# Mutational analysis of a nanobody designed against a Nocardia phosphopantetheine-binding protein

The target was a phosphopantetheine-binding protein from Nocardia.

Target sequence: MAGIHEQLTALFVEDLRIERSRITPQTHLVADLGFDSLAFKITLSSIEARFAVKPPEQAAMECTTFDELALLVEECVRAQGVDRSVEPDAG

Starting nanobody (VHH), numbered sequentially along the chain: EVQLVESGGGLVQAGGSLRLSCAASGFTISGAITTWYRQAPGKEREWVAAIYGGGTTNYADSVKGRFTISRDNSKNTVYLQMNSLKPEDTAVYYCNVLRPGRGGYIDDYWGQGTQVTVSS

In silico complex, binder last:
Amino acid sequence: MAGIHEQLTALFVEDLRIERSRITPQTHLVADLGFDSLAFKITLSSIEARFAVKPPEQAAMECTTFDELALLVEECVRAQGVDRSVEPDAG
Amino acid sequence: EVQLVESGGGLVQAGGSLRLSCAASGFTISGAITTWYRQAPGKEREWVAAIYGGGTTNYADSVKGRFTISRDNSKNTVYLQMNSLKPEDTAVYYCNVLRPGRGGYIDDYWGQGTQVTVSS
């Protein structure tokens, strides 16, 4: 099953029409990709559709990099479905 | 060494307050997402509150208006202030920290938990 980073990359490519080569963990959403408030709204709508989560809009707009947005989506997924993937590490 | 340690739990009467601490060592919590969970005996683990990398907070409906999550970057610690405690808040409380890892992976840290018991 594809991880959050891979799925969010597909979202950026397919829904936002961003070239895959421009997407790295350190890619800046505003500075590198030119995100404005509309782009964030479209992105949040796509995230809701693909991941079945609704991240707080302010938290999403506080993200600087692609990696930070992926982290937010991961946390939101965990908050809705506490499952075996969130068990404490043994070591 | 990387550690995440909860403290501040205990026995308290209904209506009382406690402040839980989640102290990190070996990594920085600034910019990370810290989440409190709780688990009562015989129940599944419940999401309680989160503070996101930029400082925005979010709460479960059952604790809104009573609990406050906050972060002190200078002490590398996240707090959960719990006011107006109810017997239903009795549980082991765990903190979880998510950070960006190397190579597009996420580092995932858990504490061992701290017991909160609210007597009526």

All structures and binding effects were predicted from modelled interfaces, not measured.

## Trial 1

The starting nanobody, as the first template, received three mutations: G to Y at position 54 and N to Q at position 58 in CDR2, and D to Y at position 108 in CDR3. G54 and N58 had only grazed target E62 and P56, respectively, whereas D108 had formed a salt bridge with target R78.

The variant ranked far lower and was discarded. It could not be placed reliably on the target. Loss of the charge pair was a plausible cause, although the three mutations were not tested separately.

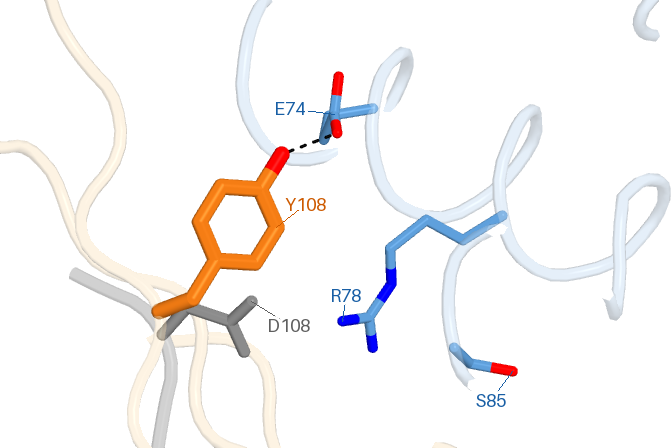
D to Y at position 108, with the old side chain in gray, the new one in orange, and target E74, R78 and S85 in blue. Here and below, any dashes link polar atoms that lie close in one sampled model; only those that persist from model to model count as bonds in the text.

## Trial 2

CDR3 was mutated from R to T at position 99, where the arginine had made marginal contact with target L71.

This was computed to be unfavorable, and the template was kept. T99 made similarly little contact, but the nanobody shifted and its framework Y37 left target V82. The local contacts did not explain the result; an indirect effect of side-chain length or charge was possible.

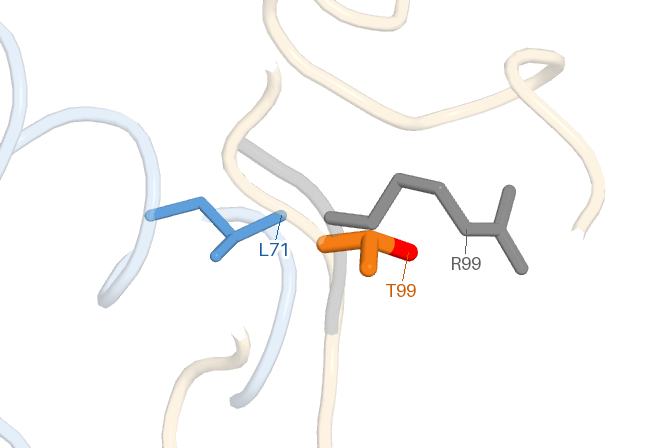
R to T at position 99, beside target L71.

## Trial 3

The mutation was Y to A at position 52 in CDR2. The tyrosine had rested against target P56, A59 and L72.

The substitution was predicted to be severely damaging and was not retained. No dependable binding geometry emerged, probably because a methyl group could not cover the nonpolar patch spanned by the aromatic ring.

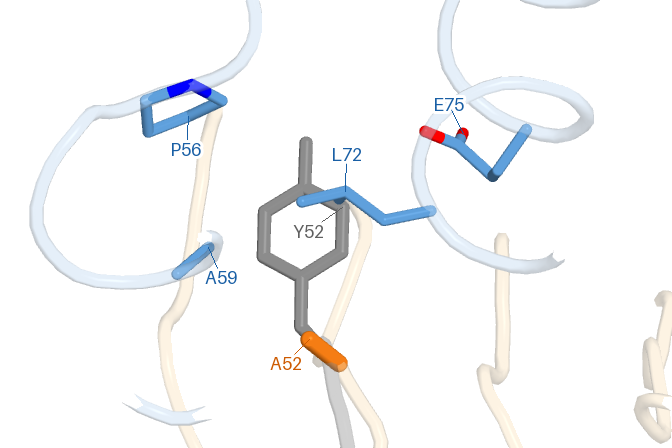
Y to A at position 52, overlaid on the template's pose, with target P56, A59, L72 and E75.

## Trial 4

In CDR1, T to R at position 35 replaced a threonine that had hydrogen-bonded to target E75.

A large reduction in affinity was expected, so T35 stayed. The modelled complex had no well-defined arrangement. Although arginine can pair with glutamate, it may have been too long for a space where threonine already reached that partner.

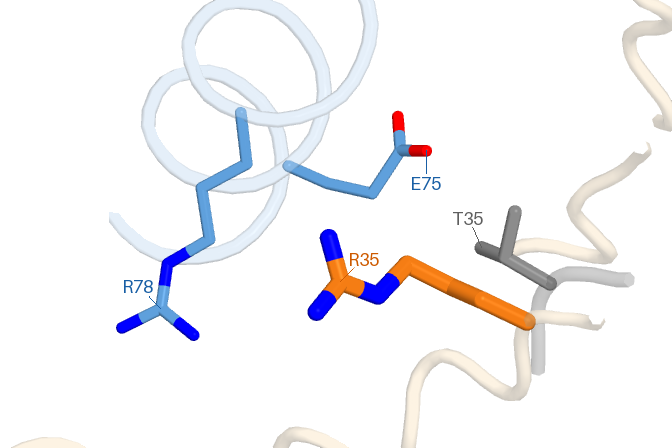
T to R at position 35, near target E75 and R78.

## Trial 5

CDR2 was changed from T to F at position 56. The threonine had contacted target A59 and hydrogen-bonded to target E62 through both backbone and side chain.

The variant ranked higher and became the template. F56 gave up the bonds to E62 and lay against target P56, Q58 and A59, while nanobody Y37 lost contact with target V82. Covering this partly nonpolar surface apparently outweighed polar bonds that water could also supply.

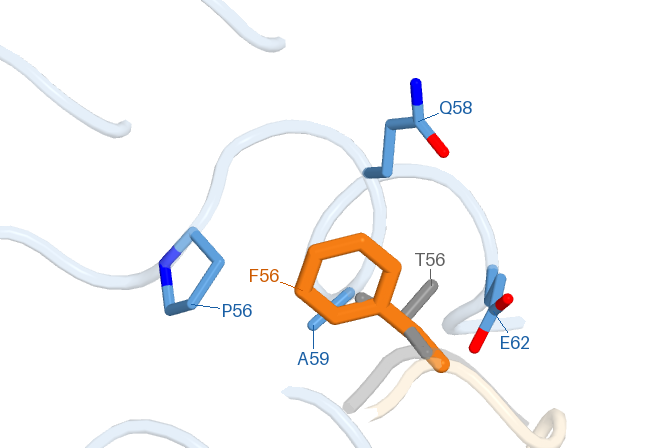
T to F at position 56, with target P56, Q58, A59 and E62.

## Trial 6

F to S at position 56 was combined with two CDR3 mutations, N to S at position 96 and L to Y at position 98. F56 had covered target P56, Q58 and A59, N96 had just reached target R78, and L98 had sat against target L71, E75 and R78.

The combination was computed to be highly unfavorable and was dropped. S56 contacted target Q58 and hydrogen-bonded to E62, S96 had no stable partner, and Y98 kept the leucine's neighbors. Contacts gained elsewhere, with target V82 and P56, did not compensate. Reduced nonpolar coverage at position 56 may have contributed, as may the added bulk at position 98.

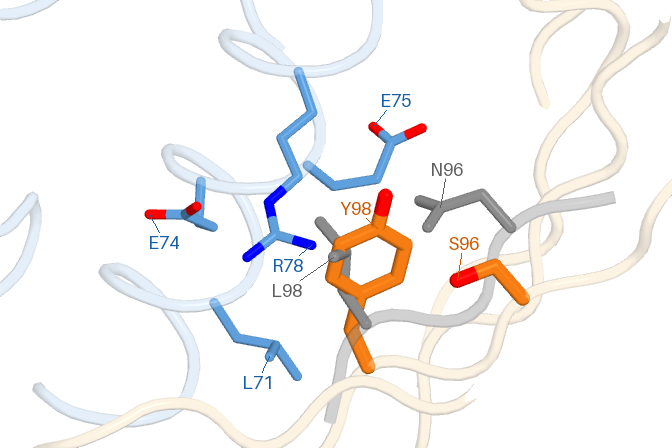
L to Y at position 98 and N to S at position 96, with target L71, E74, E75 and R78.

## Trial 7

This trial tested Y to M at position 52. In the current template, the tyrosine had hydrogen-bonded to target E75 as well as contacting P56, A59 and L72.

Methionine ranked far below tyrosine, which was kept, and the variant had no trustworthy pose. Together with the alanine result, this suggested that hydrophobicity alone was insufficient and that the rigid ring, its hydroxyl or both mattered.

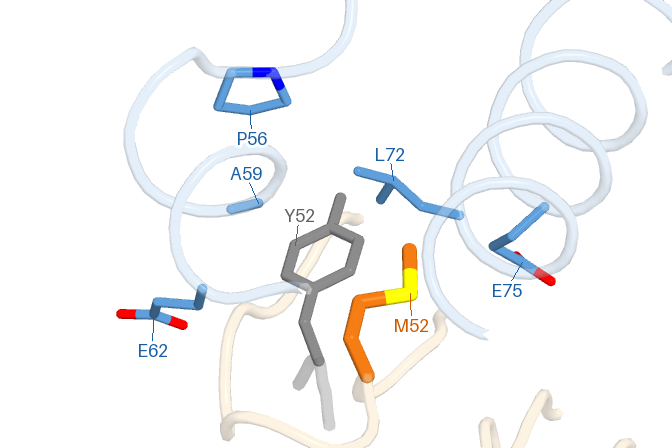
Y to M at position 52, among target P56, A59, E62, L72 and E75.

## Trial 8

The mutations were G to R at position 55 and N to Y at position 58 in CDR2, with G to A at position 104 in CDR3. G55 and N58 had lightly touched target E62 and P56, respectively, and the G104 backbone had hydrogen-bonded to target H5.

The set was expected to reduce affinity sharply and was not adopted. In a shifted pose, R55 found no lasting partner, Y58 contacted target P56 and V86, and A104 kept the bond to H5 while packing against it. Nanobody Y52 gained packing with target E75, and nanobody F56 exchanged target P56 for E62. These contacts offered no clear explanation for so large a decline.

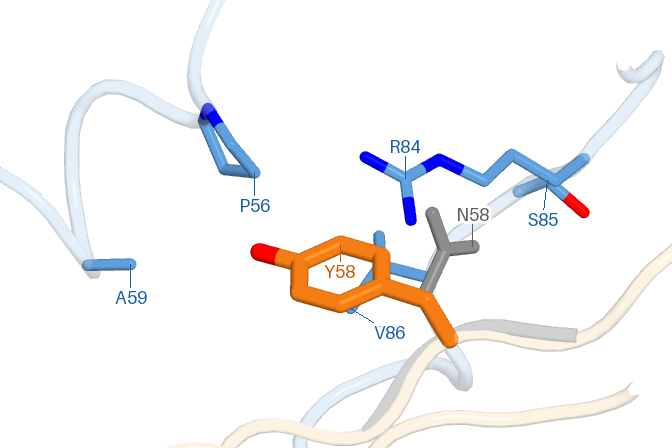
N to Y at position 58, with the template overlaid on the new pose and target P56, A59, R84, S85 and V86 drawn.

## Trial 9

I to V at position 33 shortened a CDR1 side chain that had lain against L71, L72 and E75 on a target helix.

Despite its small size, the change was predicted to be strongly damaging, and the template stood. V33 no longer reached L72. Nanobody Y52 gained packing with target E75 but lost P56, and nanobody L98 lost target L71. In this pose, the extra carbon of isoleucine seemed to support a cluster of nonpolar contacts.

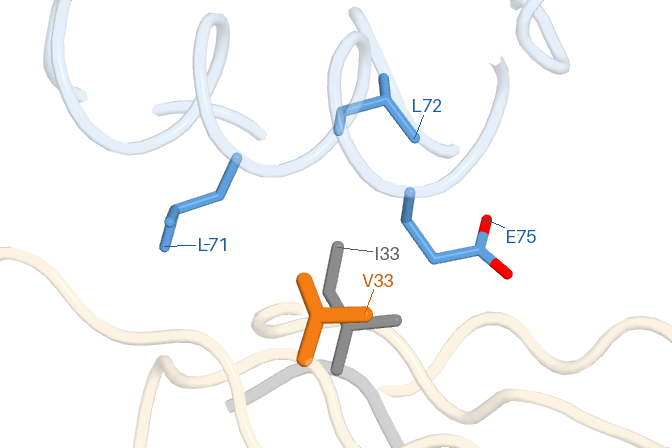
I to V at position 33, facing target L71, L72 and E75.

## Trial 10

F to L at position 56 was paired with P to I at position 100 in CDR3. The phenylalanine had contacted target P56, Q58 and A59, and the proline target D67 and L71.

The pair ranked much lower and was set aside. L56 lost target P56, and I100 traded target L71 for E68, although nanobody Y37 and L98 picked up target V82 and E74, respectively. Removing the proline may have loosened CDR3, but neither mutation was isolated.

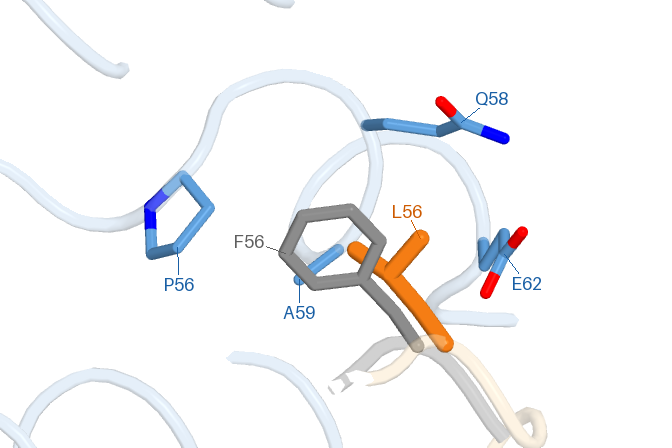
F to L at position 56, with target P56, Q58, A59 and E62.

## Trial 11

N to V at position 58 was introduced with two CDR3 mutations, G to P at position 104 and Y to S at position 105. N58 had skimmed target P56, while G104 had made a backbone hydrogen bond to target H5, which Y105 scarcely reached.

The combination was predicted to be advantageous and became the template. The pose shifted, with V58 against the target strand at R84 and S85. P104 kept the backbone bond and contacted target H5 and P25, while S105 remained peripheral. Nanobody W47 gained target V82 and R84, Y52 added packing with target E75, and L98 lost target L71. New strand contacts and a stiffer CDR3 may both have helped, but no single mutation could be credited.

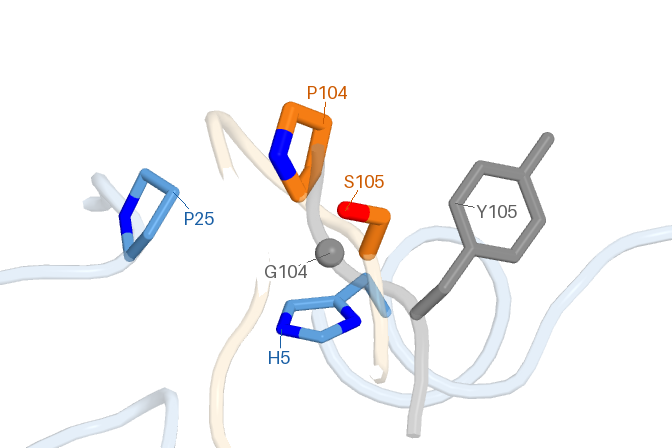
G to P at position 104 and Y to S at position 105, near target H5 and P25.

## Trial 12

The variant carried T to I at position 35, G to L at position 55 and I to L at position 106. T35 and G55 had been in slight contact with target E75 and E62, respectively, whereas I106 in CDR3 had nestled against target H5, L71 and E74.

These mutations were computed to be very unfavorable and were rejected. No reliable complex was obtained, leaving the cause uncertain. Nonpolar groups near two target carboxylates, or a poorer fit at position 106, could have been responsible.

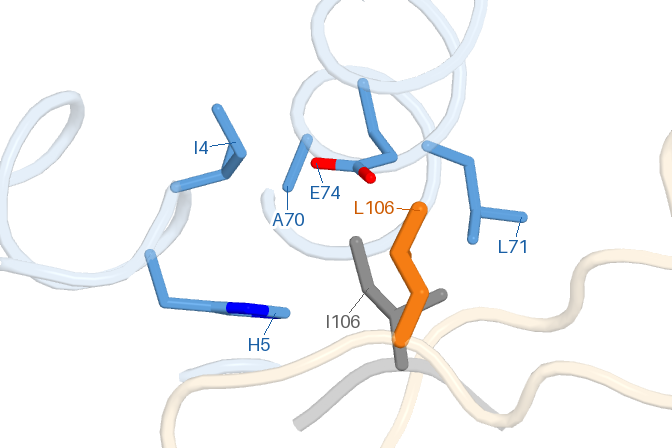
I to L at position 106, overlaid on the template's pose, with target I4, H5, A70, L71 and E74.

## Trial 13

F to I at position 56, V to N at position 58 and S to G at position 105 were made together. F56 had contacted target P56, Q58, A59 and V86, V58 had met target R84 and S85, and S105 had brushed target H5.

Affinity was expected to fall steeply, so the template was unchanged. The variant's placement was uncertain. Restoring the polar asparagine may have weakened packing on the target strand, though the other mutations could also have contributed.

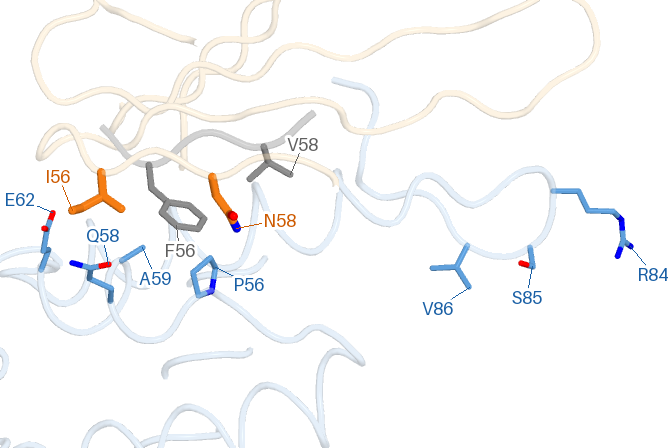
F to I at position 56 and V to N at position 58, with target P56, Q58, A59, E62, R84, S85 and V86.

## Trial 14

R to K at position 99 altered the CDR3 residue at the fringe of target L71.

Lysine was predicted to be tolerated, ranking about level with the template, which was retained. Its contact with L71 was equally marginal. Given the earlier decline with threonine, a long or positively charged side chain appeared useful here for reasons other than direct packing.

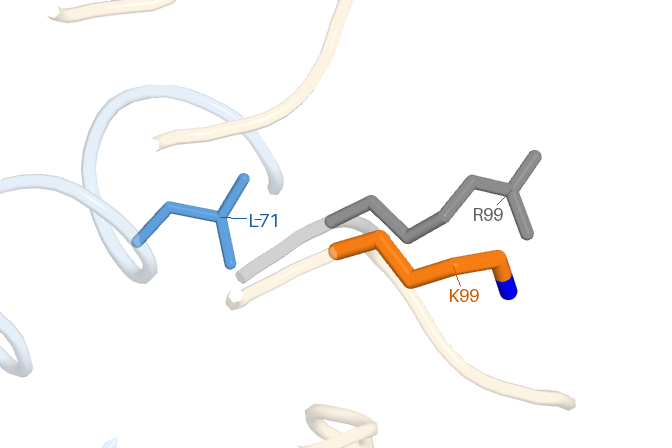
R to K at position 99, beside target L71.

## Trial 15

D to W at position 108 replaced the aspartate that had paired with target R78.

The mutant ranked far lower and was discarded. W108 hardly engaged R78, and nanobody V58 lost target S85. This single substitution supported the inference that the salt bridge mattered and that aromatic bulk could not replace it.

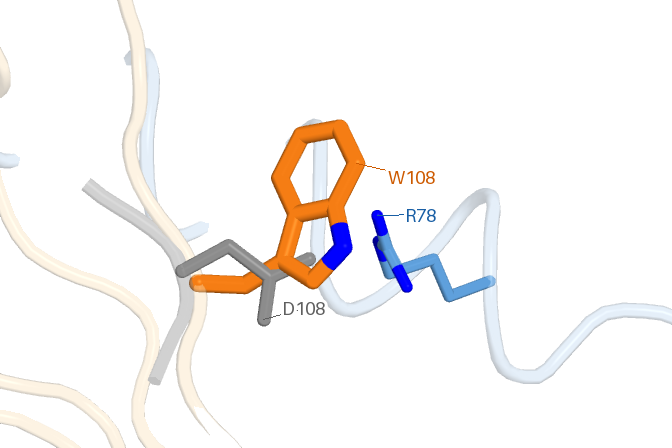
D to W at position 108, beside target R78.

## Trial 16

I to V at position 33 was combined with F to V at position 56. In this template, I33 had contacted target L71 and E75, and F56 had covered target P56, Q58, A59 and V86.

The pair was expected to enhance affinity and was adopted as the template. V33 kept both partners, whereas V56 kept only Q58 and A59, so the contacts did not explain the gain. Unlike in trial 9, I33 had no contact with target L72 to lose, which may have made valine acceptable. The separate effects of the two mutations remained unknown.

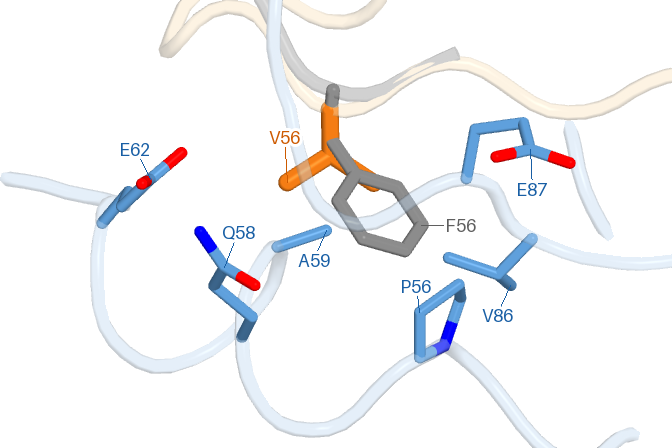
F to V at position 56, with target P56, Q58, A59, E62, V86 and E87.

## Trial 17

CDR2 received Y to A at position 52, G to R at position 55 and V to S at position 56. Y52 had packed against target P56, A59, L72 and E75 and hydrogen-bonded to E75 and R84. G55 had grazed target E62 and D89, and V56 had contacted target Q58 and A59.

The changes were predicted to be highly damaging and were not kept. No credible binding mode was found. Loss of the tyrosine was the likeliest cause, since the same mutation alone had a similar effect in trial 3.

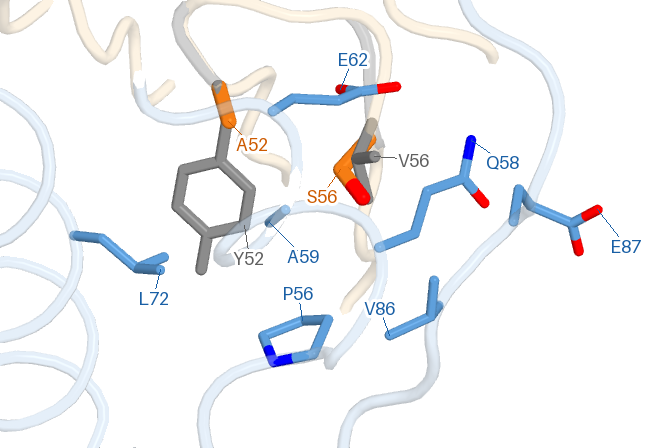
Y to A at position 52 and V to S at position 56, overlaid on the template's pose, with target P56, Q58, A59, E62, L72, V86 and E87.

## Trial 18

Y to H at position 59 in CDR2 accompanied G to N at position 103 and D to L at position 108 in CDR3. Y59 had shared a backbone-to-backbone hydrogen bond with target S85 and rested on E87. G103 had lightly touched target P25 and D67, and D108 had held its salt bridge to target R78.

The variant was computed to be strongly unfavorable and did not replace the template. Its pose could not be assigned with confidence. The result was consistent with the other losses of D108, although effects at positions 59 and 103 could not be excluded.

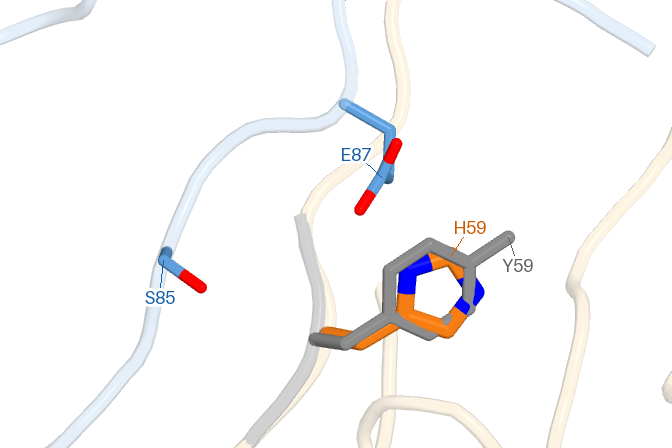
Y to H at position 59, overlaid on the template's pose, with target S85 and E87.

## Final design and target preferences

The best design was the template from trial 16: EVQLVESGGGLVQAGGSLRLSCAASGFTISGAVTTWYRQAPGKEREWVAAIYGGGVTVYADSVKGRFTISRDNSKNTVYLQMNSLKPEDTAVYYCNVLRPGRGPSIDDYWGQGTQVTVSS

It ranked far higher than the starting nanobody, and its interface was predicted with confidence. It carried I to V at position 33, T to V at position 56, N to V at position 58, G to P at position 104 and Y to S at position 105.

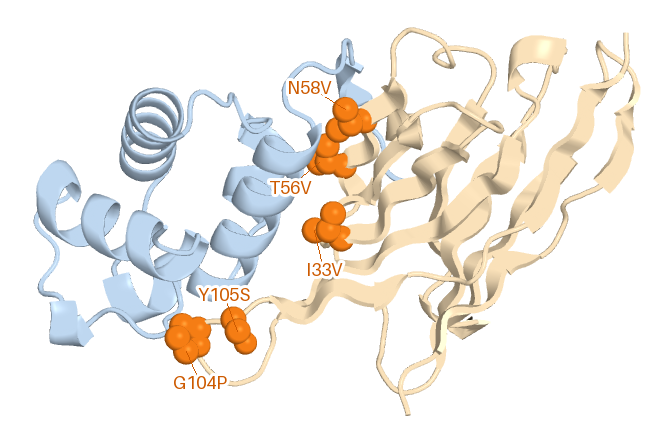
The final complex, with the target in pale blue, the nanobody in pale orange, and side chains that differ from the start as orange spheres.

The predictions most clearly favored two nanobody residues: a tyrosine at position 52, covering target P56, A59 and L72 while hydrogen-bonding to E75 and R84, and an aspartate at position 108, opposite target R78. Around them, the nanobody's nonpolar V33, L98, P100 and I106 lined the target helix from D67 to R78, and its framework W47 linked target E75 with A79, V82 and R84.

The favored combinations also placed valine at position 56 against target Q58 and A59, proline at position 104 against target H5 and P25, and valine at position 58 on the target strand. There, nanobody T57, Y59 and D61 made backbone hydrogen bonds with target E87, S85 and D83, respectively.

The predictions argued against replacing nanobody Y52 or D108, introducing arginine at position 35, or exchanging the long basic residue at position 99 for threonine. Larger residues at position 55 and serine at position 56 were also disfavored, though only in combinations. At positions 33 and 56, the predictions favored nonpolar side chains whose best size appeared to depend on the pose and the accompanying mutations.